A phenylalanine on a β-strand, with a tryptophan and several acidic side chains nearby, marks the site on this target, a CDI immunity protein domain-containing protein from Photorhabdus. The binder is a nanobody. Every structure and outcome here is a computed prediction, untested by experiment.

Target sequence: MNKEQISWLMTTKDYLYQDHGRDLYDVIYATLSEDKMSYKLFLKMASEGHGFSPSEGFSYALDQDWDIPEEFNEVTFFLGEYESLSISPNHFVQLMQYITDAYIQAYPNDKASVELYMEQLRERYP

Starting nanobody: QVQLQESGGGLVQAGGSLRLSCVASGRISRKYVTVWFRQAPGKERKFVAAILSKRTNYAESVKGRFTISRDNAKNTVHLQMNSLKPEDTAVYYCHSYRSSLGEYYWGKGTQVTVSS

The two are predicted to dock like this:
Amino acid sequence: MNKEQISWLMTTKDYLYQDHGRDLYDVIYATLSEDKMSYKLFLKMASEGHGFSPSEGFSYALDQDWDIPEEFNEVTFFLGEYESLSISPNHFVQLMQYITDAYIQAYPNDKASVELYMEQLRERYP
Amino acid sequence: QVQLQESGGGLVQAGGSLRLSCVASGRISRKYVTVWFRQAPGKERKFVAAILSKRTNYAESVKGRFTISRDNAKNTVHLQMNSLKPEDTAVYYCHSYRSSLGEYYWGKGTQVTVSS
């Protein structure tokens, strides 16, 4: 995906960096800029409790990545040689909603599908 | 206080295999990220592999040859190293952390030497 097609994501950077969302922004940016998957698929995977690894040393984990999903209580990022911070599942949902709102403004034809995935994500992490 | 101890290093011929272990002296739950790094003489320490529960990640240079795994009953993380190359020669360190608790632990390292 070229930089024009992800410029909508770049508008979210300052907010996420200031609200404990730096690692989340960086994971999504790496995923989209390296053409690993679409934002819709990234969000769908998250709504099903699956994290992703866009590049070497760079991953995040959700409940289905845990050995005991019922014990899941924090979203953890891996950033290679950096010891990344974790965020609460509820805060993760709030940040994903902010990102999805920016996505909808750029791709309004996808609104119904991404709103469905956001609803599923909210139900998964209340 | 948790301490990490690496083992399983040694001298092996190119094409051979070794299995490294990182054993924690205290309880580290499956919620901790465990990372293997390696450092060759005169070089910077480099990422090799990481695990958190079921999610794994590998350096491109070792993908397909190395496998990281966790044995929670033994409080141990393993690095299975296959198809070893002379370029894999290094001291291997395990590092385990849980940033939400401010807990960060390093082992002292284990030497791996791969002869051609």

Numbering runs sequentially along each chain and follows no antibody scheme. That phenylalanine is target F78. Each variant makes substitutions in the working design, the best nanobody so far, and is compared with it.

The first variant combines H95→S, Y97→K and R98→T in CDR3, where H95 and Y97 rest against target E83 and R98 forms a salt bridge with target E74. It underperforms badly in silico, with no reliable binding mode. Losing contacts with both glutamates may be responsible.

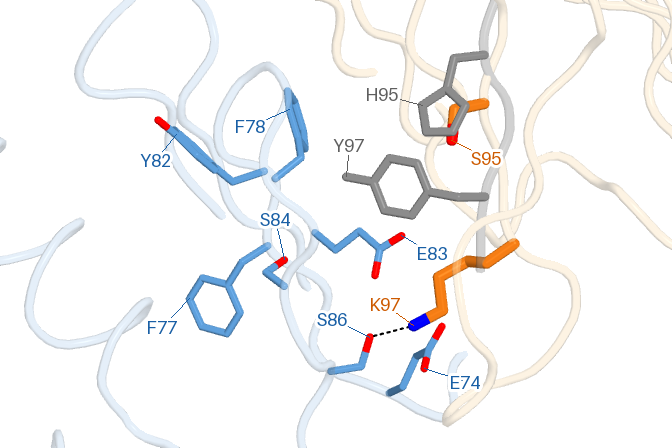
Y97→K and H95→S near target E74, F77 and E83, with old side chains gray, new ones orange and target residues blue. In every panel, a dashed line is a polar contact in that particular model; the description keeps to bonds found in a majority of the models.

Next come R55→K, Y97→R and R98→D. Besides the CDR3 positions just described, this alters CDR2's R55, which pairs with target D65 and hydrogen-bonds to target G51, S53 and Y60. The variant falls far short and cannot be placed confidently. Lysine lacks arginine's fan of hydrogen-bond donors, and aspartate could repel target E74.

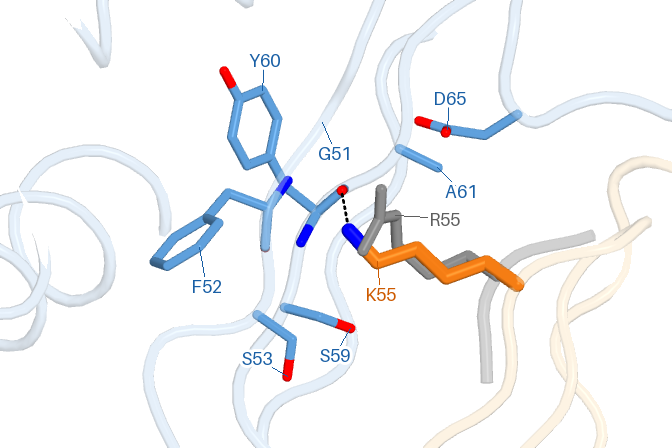
R55→K beside target G51, Y60 and D65.

N57→H replaces a CDR2 asparagine that hydrogen-bonds to target S59 and the backbone of target S55, G57 and F58. It underperforms by a wide margin, leaving the pose uncertain. In this version of CDR2, the larger ring may be hard to accommodate.

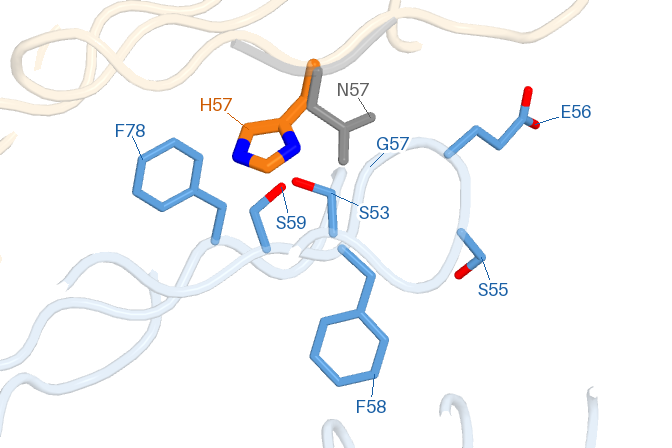
N57→H, laid onto the earlier pose, near target S55, G57 and S59.

R55→E reverses the charge facing target D65, while S99→N changes a CDR3 serine touching target S84 and L85. The result is far worse, and no dependable complex emerges. Repulsion from D65 is plausible, though the substitutions cannot be separated.

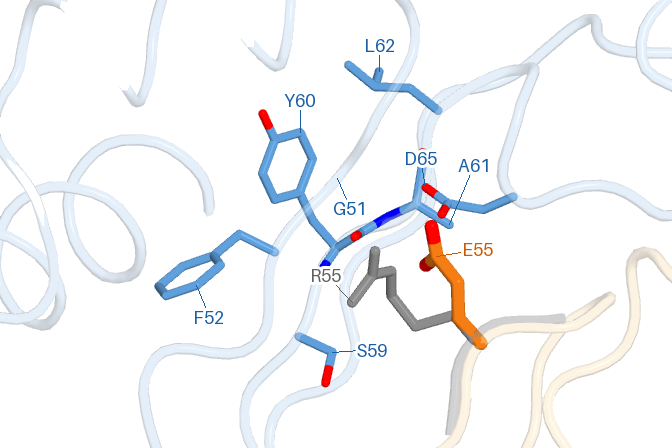
R55→E, laid onto the earlier pose, near target A61 and D65.

Y58→L swaps a CDR2 tyrosine that only grazes target E56 and G57. It performs about level with the working design and is not kept. Leucine just brushes E56, suggesting that the ring contributes little.

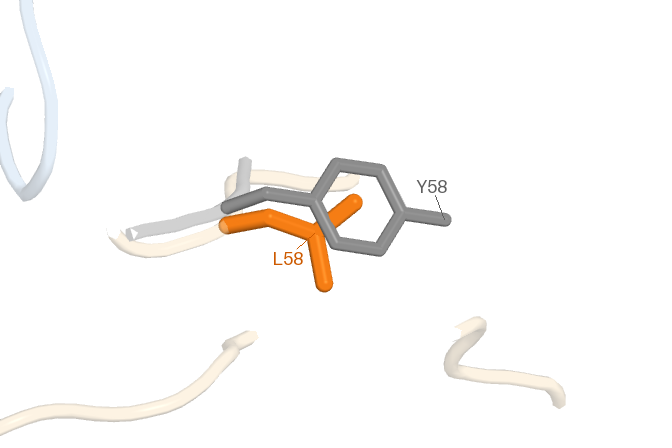
Y58→L, with no target residue close enough to draw.

Y58→L returns alongside S53→F, at a CDR2 serine lying against target W66. The pair greatly outperforms the starting nanobody in silico and becomes the working design. Binder F53 keeps W66 and also reaches target A61, D65 and T76, while binder V35 and F47 gain contact with target F78. Since Y58→L alone is neutral, the likely cause is the new ring covering surface that serine cannot reach.

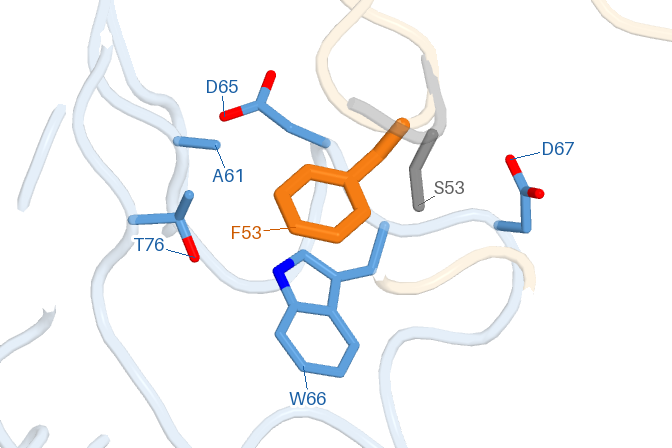
S53→F among target A61, D65, W66 and T76.

F53→S removes that ring, R55→G removes target D65's partner, and S100→Y replaces a CDR3 serine hydrogen-bonded to target E74. Together they underperform heavily, without a trustworthy pose. Stripping two large side chains from CDR2 probably costs both packing and charge pairing.

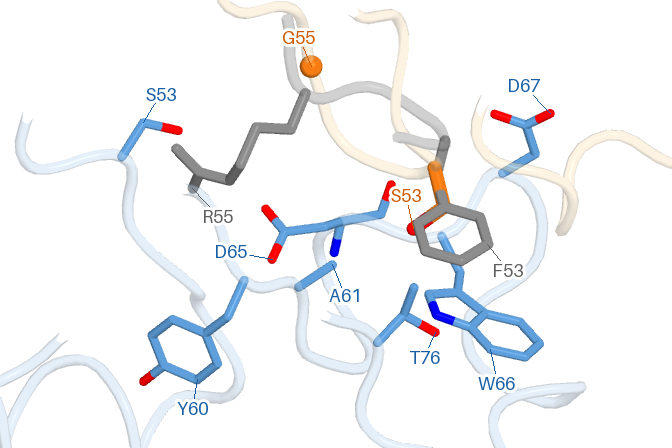
F53→S and R55→G, laid onto the earlier pose, near target D65 and W66.

Y97→E and Y104→K put charges in place of CDR3 tyrosines, the first now hydrogen-bonded to target F77's backbone and the second leaning on target E83. This variant does much worse, and its placement is unresolved. The rings may provide a fit that flexible charged side chains cannot.

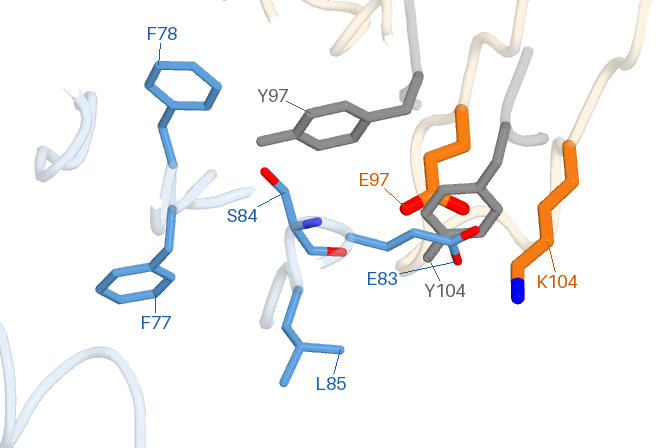
Y97→E and Y104→K near target F77, E83 and S84.

R55→V and S100→H again alter the partners of target D65 and E74. The variant underperforms sharply. Valine touches target A61, D65 and F78 but cannot form arginine's salt bridge, and histidine scarcely reaches E74. Nonpolar contact apparently fails to repay the lost polar bonds.

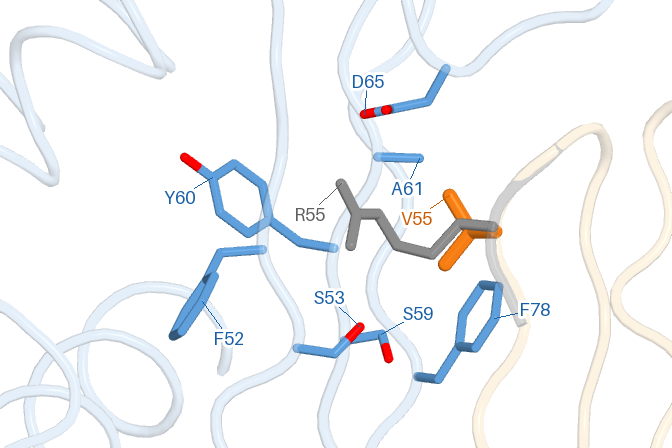
R55→V beside target A61, D65 and F78.

Another variant joins K54→H, R98→Y and S99→Q. In CDR2, K54 hydrogen-bonds to the backbone of target Q64 and D65; R98 pairs with target E74, and S99 now bonds to target S86. The loss in silico is large, with no credible pose. Removing two positive charges near an acidic surface may contribute, as may crowding at binder position 99.

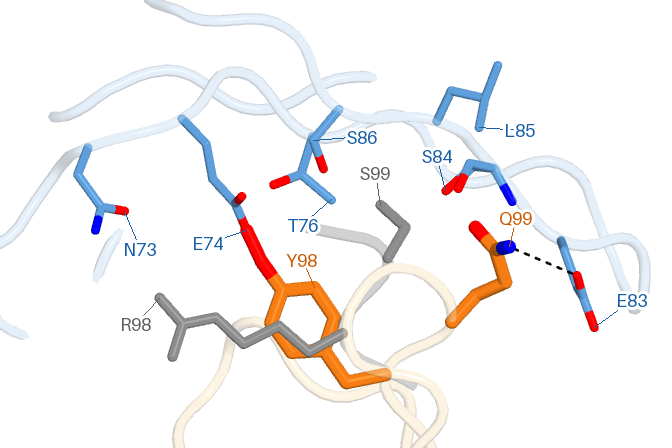
S99→Q and R98→Y near target E74, L85 and S86.

R55→F and S99→A make the partners of target D65 and S86 nonpolar. This strongly underperforms the working design. Phenylalanine lies along target S59, Y60, A61, D65 and F78, and alanine meets target E83, but the old side chains' polar bonds are gone. Filling the space seems insufficient.

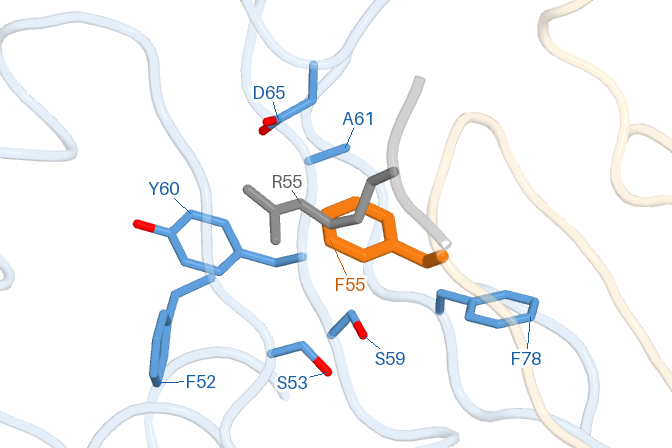
R55→F among target S59, Y60, D65 and F78.

F53→Y adds a hydroxyl to the ring contacting target A61, D65, W66 and T76. The outcome is essentially unchanged, so phenylalanine stays. Tyrosine retains those neighbors and hydrogen-bonds to T76. The shared ring probably does the work, since a new hydrogen bond often just replaces one to water.

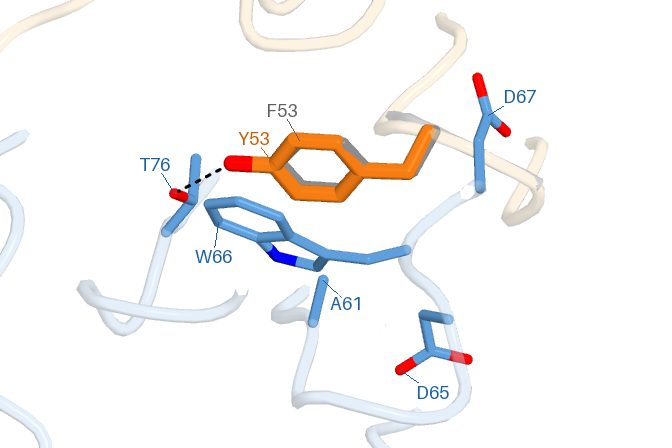
F53→Y beside target W66 and T76.

N57→H is now tried with binder F53 and L58 present, the asparagine still bonded to target S55, G57, F58 and S59. This time it outperforms in silico and joins the working design. Histidine hydrogen-bonds to target E56 and S59 and touches target F78. Perhaps F53 anchors CDR2 well enough to allow this exchange, although the contacts do not establish why the outcome reverses. A substitution's effect can depend on its background.

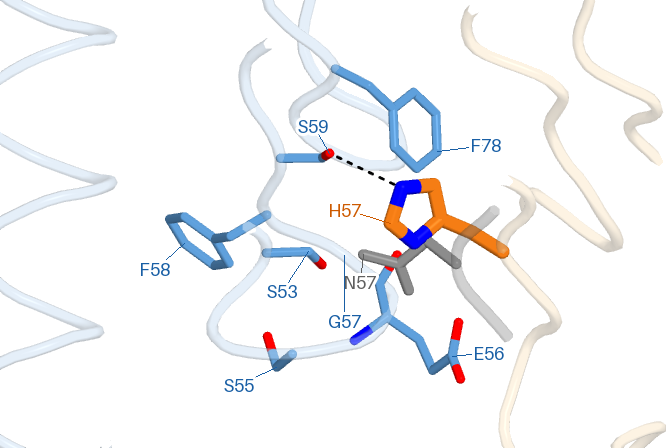
N57→H near target E56, S59 and F78.

R30→H, L58→K and R98→H follow. CDR1's R30 lies against target D67 and I68 and pairs with target E71, L58's backbone bonds to target E56, and R98 pairs with target E74. The variant underperforms severely and has no well-defined pose. Histidine is mostly uncharged at neutral pH, so both salt bridges may be lost.

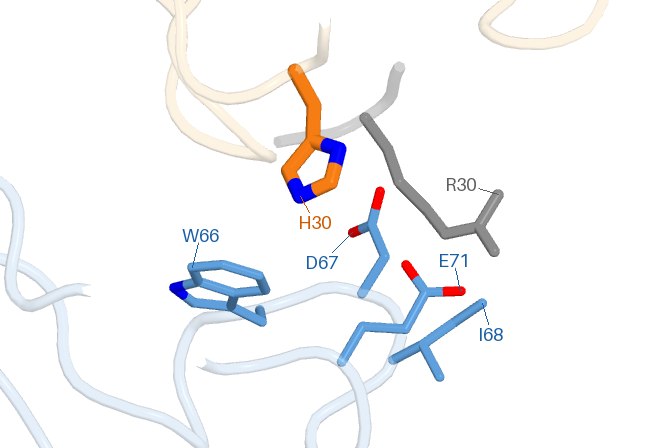
R30→H near target D67, I68 and E71.

F53→N exchanges the ring against target W66 for a small amide, and S99→M replaces the serine bonded to target S86. Performance drops steeply, and the complex is uncertain. Lost aromatic packing, a missing hydroxyl, or both could explain it.

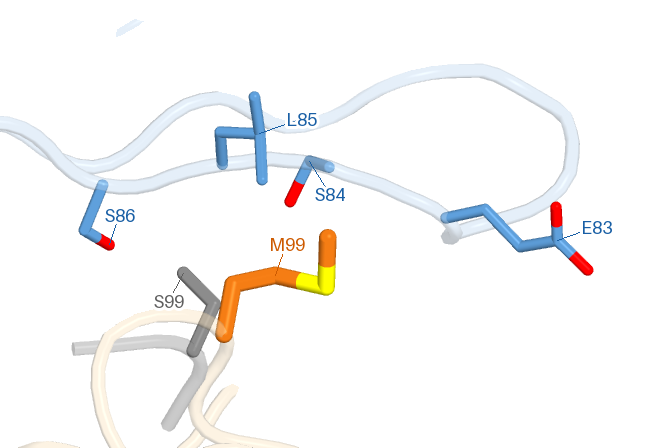
S99→M beside target S84, L85 and S86.

I51→Q, L52→F and L58→H all fall in CDR2. I51 has no consistent target contact, L52 touches target S59, and L58 bonds through its backbone to target E56. The variant outperforms the working design in silico and replaces it. Binder F52 spreads across target S59, Y60, A61, T76, F77 and F78, whereas Q51 and H58 add no contacts. The ring spanning two strands is a plausible explanation, but no variant isolates it.

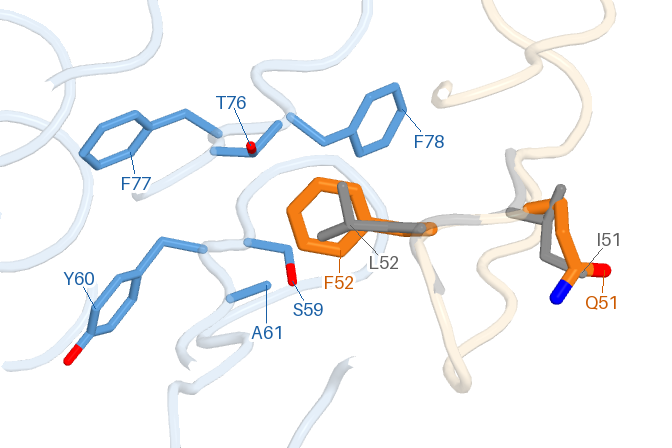
L52→F and I51→Q with target S59, Y60, T76 and F78.

This is the best design overall, far outperforming the start in silico. It carries I51→Q, L52→F, S53→F, N57→H and Y58→H.

Final nanobody: QVQLQESGGGLVQAGGSLRLSCVASGRISRKYVTVWFRQAPGKERKFVAAQFFKRTHHAESVKGRFTISRDNAKNTVHLQMNSLKPEDTAVYYCHSYRSSLGEYYWGKGTQVTVSS

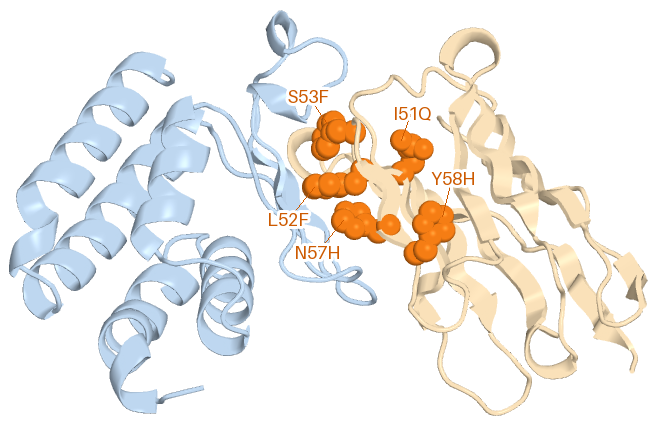
The whole final complex, with the target pale blue, the binder pale orange and side chains that differ from the start as orange spheres.

The predictions favor a binder whose CDR2 lays rings over the target surface around W66, T76 and F78. That means phenylalanine or tyrosine at binder position 53, probably phenylalanine at 52, and histidine at 57, which helps only in the background containing F53 and L58. Binder position 58, bonding through its backbone, appears more tolerant.

Around that core, they favor keeping binder R55 opposite target D65, R98 opposite target E74 and R30 opposite target E71, along with the binder's K54, tyrosines at 97 and 104, and serines at 99 and 100. These preferences are less certain individually, because they rest on combined substitutions. For better predicted binding, avoid removing or reversing the positive charges facing the target's acids, replacing the ring at binder position 53 with a small polar group, or trading CDR3's hydrogen-bonding serines for bulky or nonpolar side chains.